# Variants of a minibinder for thiamine-phosphate synthase

The target is thiamine-phosphate synthase from Chloroflexota.

Target sequence: MNIEMMNNPILCLVTNGKRTSGRDLGFIVNEAISGGVNMIQFRDKDATEPEKLKMARNLRELAKDRAAFIVNGDVDLAKEIGADGIHFPERQIFDGPIDNLKENFLIGKSVHSFESAAKATSEGMNYLMIGTIFPSASHPNGPVSGTGIIEESHRNIPIPIIGIGGITEANCLQVMKAGAAGIAVIGAISEADSPKRAAHDILEALESSKV

Starting binder sequence: SMTERERRKMRTLEKILAEFRELAKELGGGKVDTETFKKRIAEILRKYGIKEDIVQKMANFYKVVADDAAKKGKLQEFLGDFLPIAADLLRMYL

All structures and binding effects here are computed rather than measured, so they may be mistaken.

## Trial 1: Arg5→Lys + Lys57→Leu

In the binder, Arg5 on helix 1 has no lasting target contact, while Lys57 on helix 3 hydrogen-bonds to target His154 and rests against it and Pro158. Predicted binding is greatly reduced, so the starting design remains the baseline. Leu57 touches target Asn156 and Pro158 but lacks the hydrogen bond, and binder Asn60 loses its contacts too. These losses probably matter more than the change at position 5.

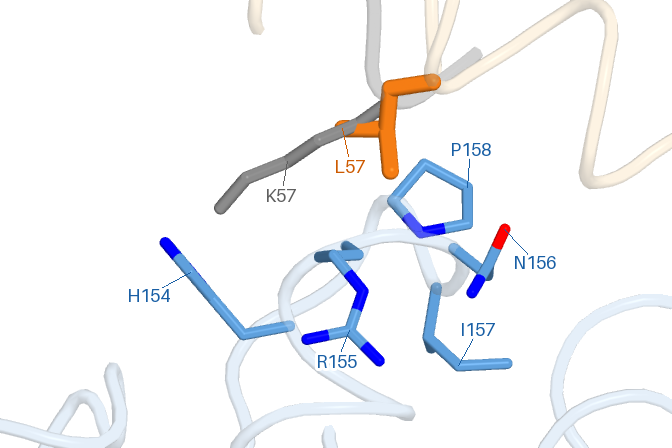
Lys57→Leu, with the old side chain gray, the new one orange and target His154 through Pro158 blue. The close-ups each come from a single predicted structure, whose polar contacts are dashed; the text goes by what most predictions agree on, which may be fewer bonds.

## Trial 2: Phe61→Arg

Binder Phe61, on helix 3, lies against target Ala118, Thr121, Ser122, Ile157 and Pro158. The variant is predicted to bind far more weakly. It cannot be placed reliably, perhaps because this largely nonpolar patch accommodates a charge poorly.

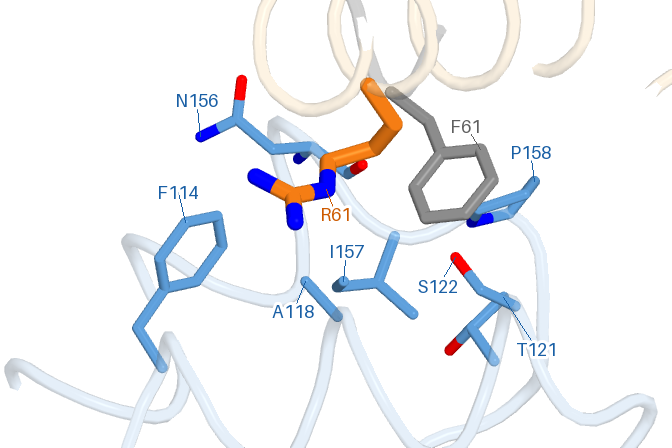
Phe61→Arg, overlaid on the baseline pose near target Ala118, Thr121 and Pro158.

## Trial 3: Met58→Phe

Met58, on binder helix 3, contacts target Pro158. Predicted binding is essentially unchanged, and methionine stays. Phe58 meets the same proline, as binder Tyr93 now does through packing, but the ring seems to offer no net advantage.

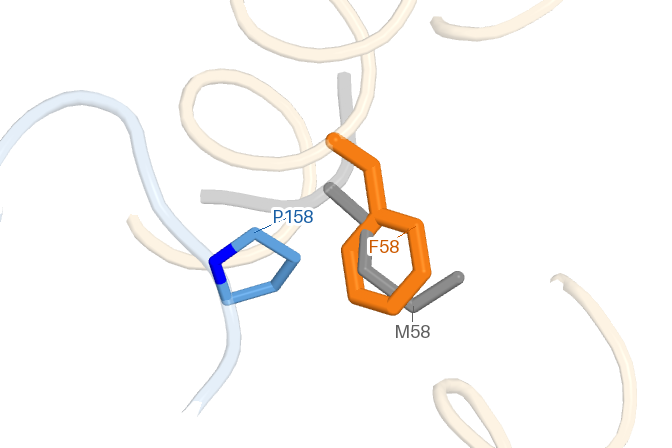
Met58→Phe beside target Pro158.

## Trial 4: Lys57→Arg

Binder Lys57 hydrogen-bonds to target His154 and leans on His154 and Pro158. With arginine, the design is predicted to bind more tightly and becomes the baseline. Arg57 keeps the packing and hydrogen-bonds to the target backbone at His154, Ile157 and Ile159. Its broad guanidinium group likely helps by reaching several carbonyls at once.

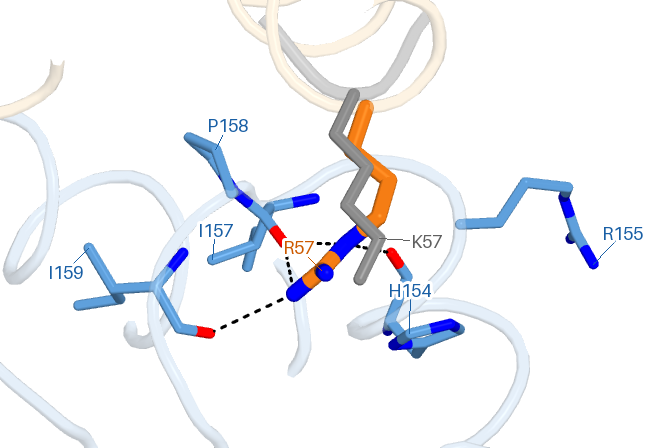
Lys57→Arg with target His154, Ile157, Pro158 and Ile159.

## Trial 5: Asp81→Lys

Asp81, on binder helix 4, has no regular partner on the target. Reversing its charge leaves predicted binding about the same, and the baseline stands. Lys81 finds no partner either. Binder Arg57 gains packing against target Arg155 and loses its bond to Ile159, with no evident net effect.

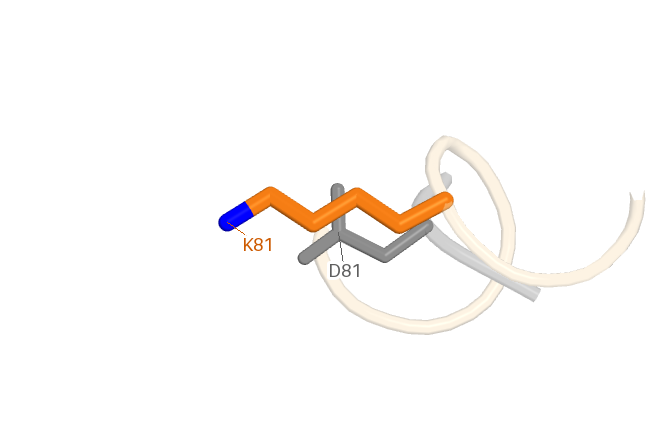
Asp81→Lys, with no target residue near enough to draw.

## Trial 6: Val65→Leu

Binder Val65, on helix 3, only grazes target Ser122. Predicted binding is improved, and Leu65 joins the baseline. Leucine's own contact is just as marginal, but binder Val64 now reaches target Asn156, suggesting an indirect benefit through how the helix sits.

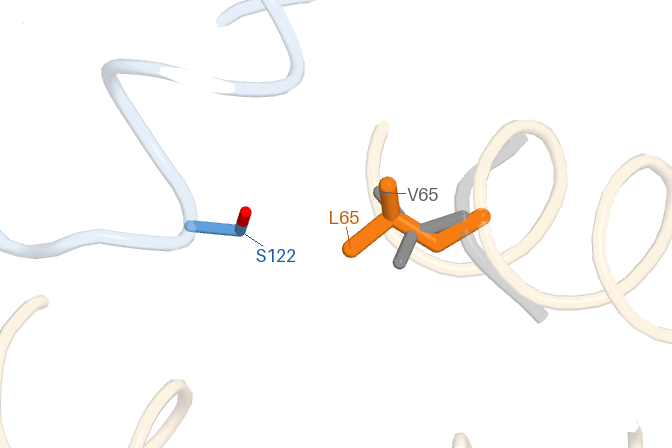
Val65→Leu near target Ser122.

## Trial 7: Val64→Ile

Val64, on binder helix 3, touches target Phe114 and Asn156. The variant is about level by the score, so valine stays. Isoleucine has the same partners, and its extra carbon apparently adds little.

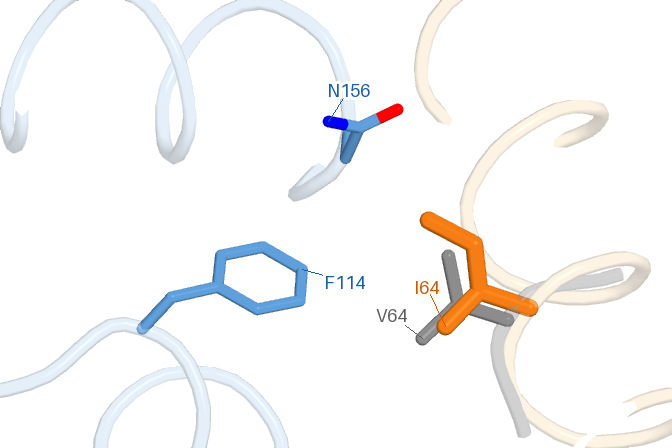
Val64→Ile with target Phe114 and Asn156.

## Trial 8: Asn60→Trp + Tyr93→Leu

Binder Asn60, on helix 3, hydrogen-bonds to the backbone of target Arg155 and touches Asn156. Tyr93, on binder helix 4, rests on target Pro158 and bonds to its backbone. The pair is far inferior by the score. Trp60 still meets Asn156 and Leu93 skims Pro158, but both hydrogen bonds vanish. Binder Val64 and Met92 also lose target Asn156 and Ile159, respectively. The missing bonds are a plausible cause, though this trial cannot divide the blame.

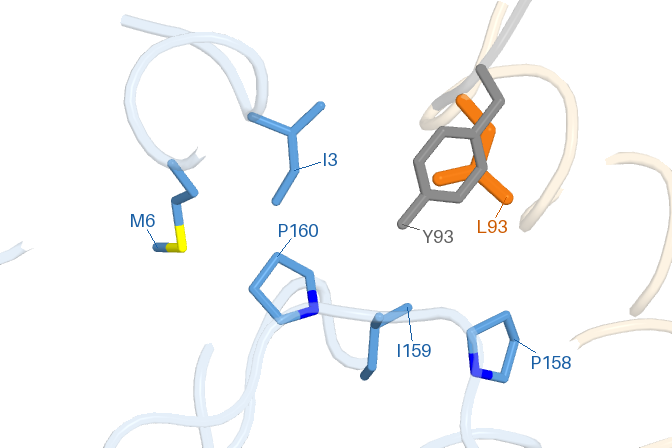
Tyr93→Leu near target Ile3, Pro158 and Ile159.

## Trial 9: Glu6→Arg

Glu6, on binder helix 1, makes no persistent target contact. Predicted binding is effectively unchanged, and the change is dropped. Arg6 also stays out of the interface, which probably explains why its charge matters little.

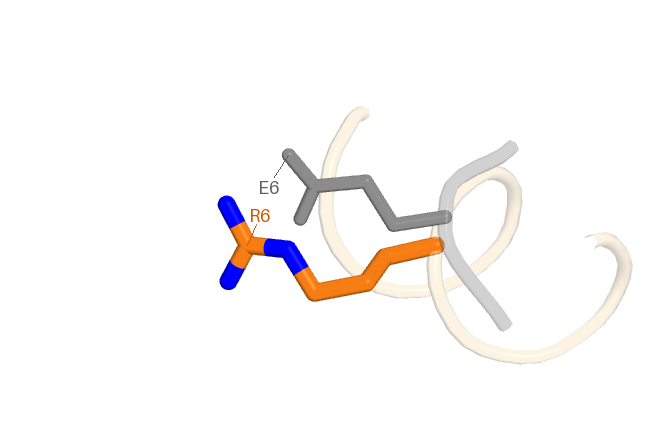
Glu6→Arg, with no target residue within drawing range.

## Trial 10: Asp81→Lys

This change recurs with Leu65 now in the binder, and Asp81 still lacks a steady target contact. The variant again roughly ties with the baseline by the score and is not kept. Lys81 does not engage the target either.

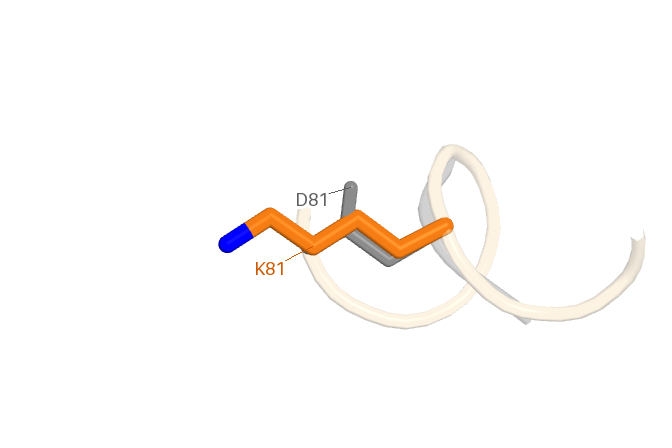
Asp81→Lys, with no target residue close enough to appear.

## Trial 11: Ile54→Trp + Arg57→Leu

On binder helix 3, Ile54 brushes target Pro158, while Arg57 bonds to the backbone around it. Predicted binding is sharply reduced, and no reliable bound arrangement emerges. Leucine cannot supply arginine's hydrogen bonds and tryptophan may crowd the site, so either could be responsible.

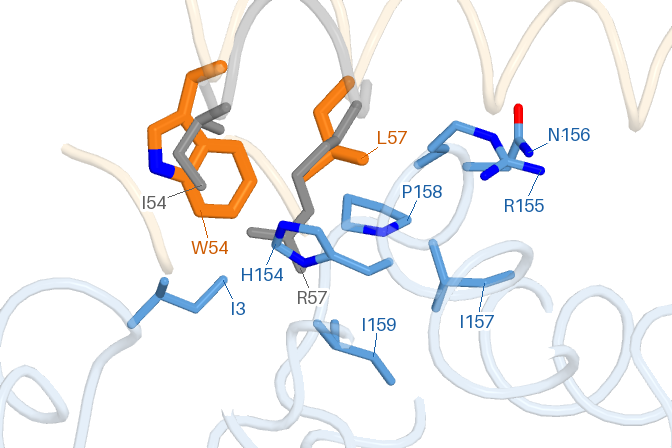
Ile54→Trp + Arg57→Leu near target Ile3 and His154 through Ile159.

## Trial 12: Arg57→Lys + Leu89→Pro

Binder Arg57 bonds to the target backbone, and Leu89, on binder helix 4, contacts target Pro158. This variant is predicted to bind more weakly. Lys57 trades the backbone bonds for one to target His154, Pro89 still touches Pro158, and binder Val64 loses target Asn156. Undoing trial 4 likely contributes, and proline may also strain the helix.

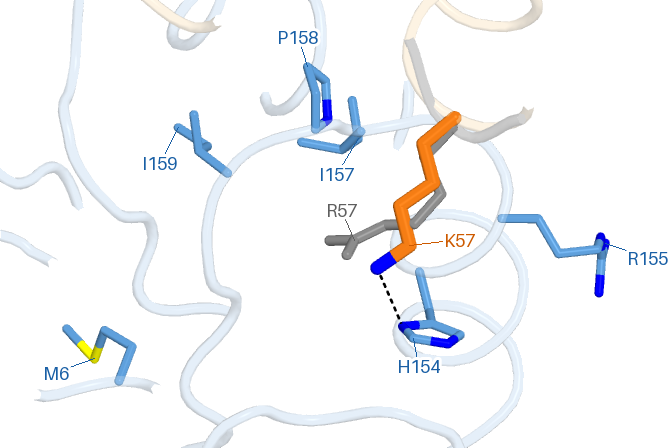
Arg57→Lys with target His154, Ile157, Pro158 and Ile159.

## Trial 13: Phe61→Thr + Met92→Phe

Binder Phe61 covers the target patch around Ala118, Thr121 and Pro158, while Met92, on binder helix 4, meets target Asn126 and Ile159. The result is far inferior by the score, with no dependable pose. Threonine is probably too small to replace the ring, although Phe92 may also fit poorly.

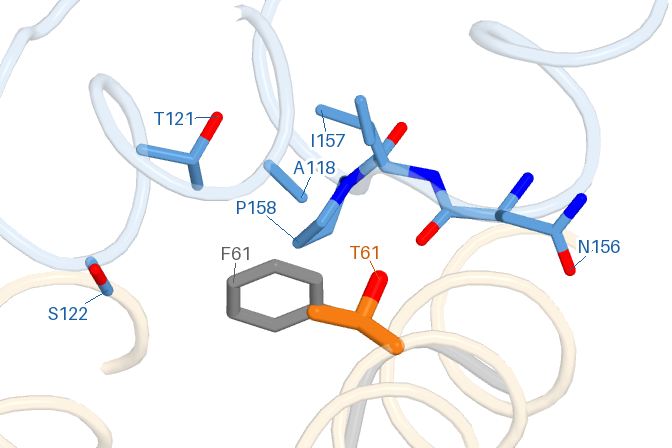
Phe61→Thr, overlaid on the baseline pose near target Ala118, Thr121 and Pro158.

## Trial 14: Tyr62→Phe + Asp88→Ser

Tyr62, on binder helix 3, has no stable target contact. Asp88, on binder helix 4, forms a salt bridge with target Lys102 but sits near the target's similarly charged Asp99. Predicted binding is improved, and both changes enter the baseline. Ser88 hydrogen-bonds to Lys102, Phe62 remains without a target partner, and binder Phe61 loses target Ser122. Serine plausibly relieves repulsion while keeping a polar link, but a contribution from Phe62 cannot be excluded.

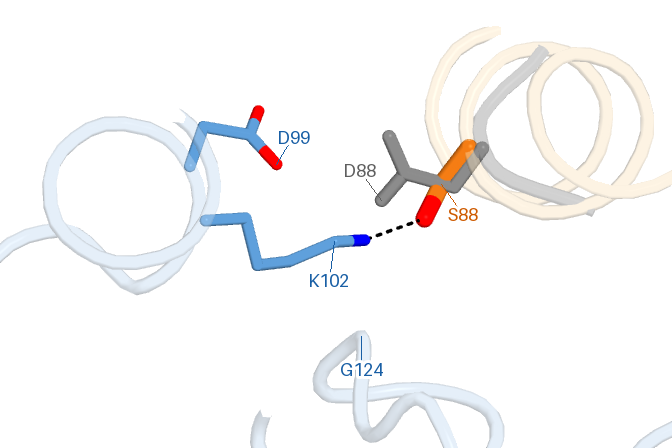
Asp88→Ser with target Asp99, Lys102 and Gly124.

## Trial 15: Phe61→Thr + Val64→Asn

Binder Phe61 now contacts target Ala118, Thr121 and Pro158, and binder Val64 contacts target Phe114. The variant is predicted to bind much more weakly. Its placement is uncertain, but putting polar side chains at both positions likely removes much of helix 3's hydrophobic grip.

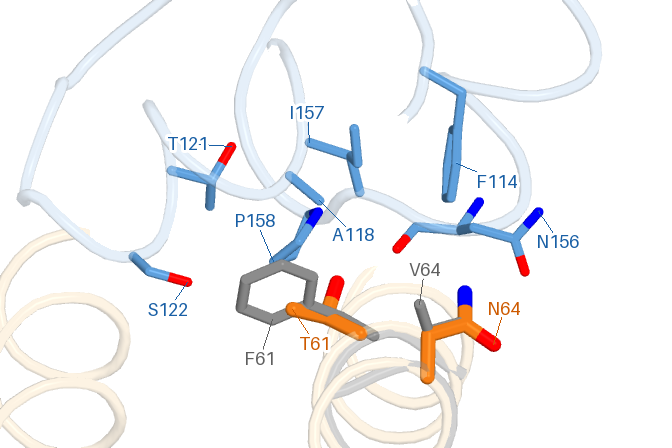
Phe61→Thr + Val64→Asn, overlaid on the baseline pose near target Phe114, Ala118 and Pro158.

## Trial 16: Asn60→Trp

Binder Asn60, which bonds to the backbone of target Arg155 and touches Asn156, now changes alone. Predicted binding is reduced. Trp60 keeps the packing without the hydrogen bond, and binder Met58 loses target Pro158. Bulk seems a poor substitute for a well-placed amide.

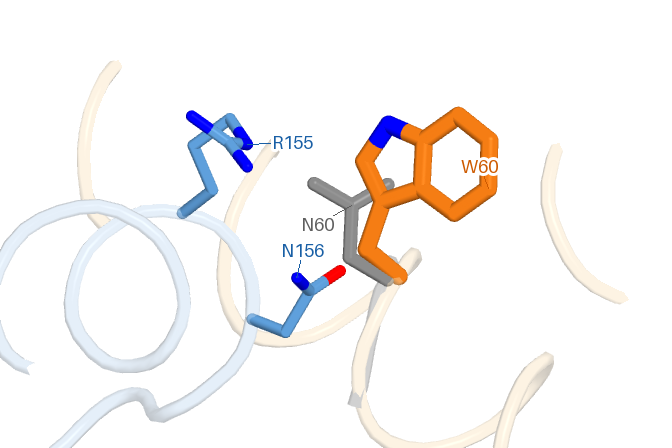
Asn60→Trp beside target Arg155 and Asn156.

## Trial 17: Ile54→Lys + Met58→Phe

Binder Ile54 lightly touches target Pro158, and binder Met58 packs against it. The pair is inferior by the score, so the baseline holds. Lys54 has no steady contact, Phe58 only grazes the proline, and binder Tyr93 stops packing there. Since Phe58 alone is neutral in trial 3, on an earlier baseline, Lys54 or the combination is the likelier cause.

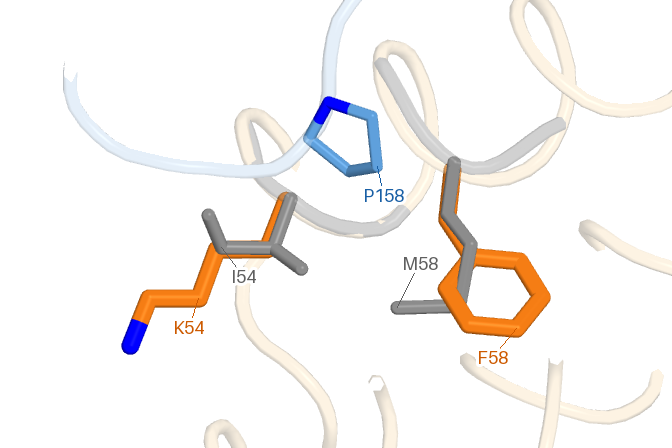
Ile54→Lys + Met58→Phe near target Pro158.

## The final design and what the target favors

The best design comes from trial 14 and carries Lys57→Arg + Tyr62→Phe + Val65→Leu + Asp88→Ser. It is predicted to bind far more tightly than the start, with a confidently modelled interface.

Final binder sequence: SMTERERRKMRTLEKILAEFRELAKELGGGKVDTETFKKRIAEILRKYGIKEDIVQRMANFFKVLADDAAKKGKLQEFLGDFLPIAASLLRMYL

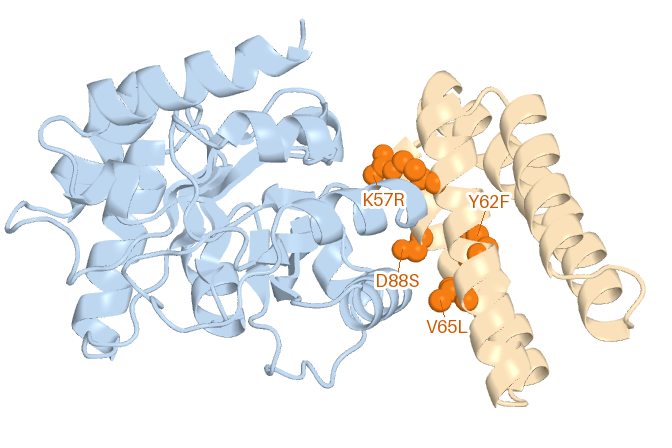
The final complex, with the target pale blue, the binder pale orange and side chains that differ from the start as orange spheres.

The predictions favor a binder whose helices 3 and 4 surround target Pro158 and hydrogen-bond to the nearby backbone. Binder Arg57, Asn60 and Tyr93 supply those bonds, with arginine preferred over lysine at 57. Hydrophobic packing on the proline comes from binder Met58, Phe61, Leu89 and Tyr93, and Phe61 also covers target Ala118 and Thr121. Around this center, binder Val64 meets target Phe114, binder Ile85 meets target Ser122, and binder Met92 meets target Ile3, Asn126 and Ile159.

Leucine is favored at binder position 65, as is a neutral, polar serine at 88, though the latter is tested only alongside Phe62. The predictions argue against charged or small polar residues at 61, against giving up the backbone hydrogen bonds and, less certainly, against lysine at 54 or proline at 89. Charge reversals outside the interface, at 6 and 81, offer no predicted gain.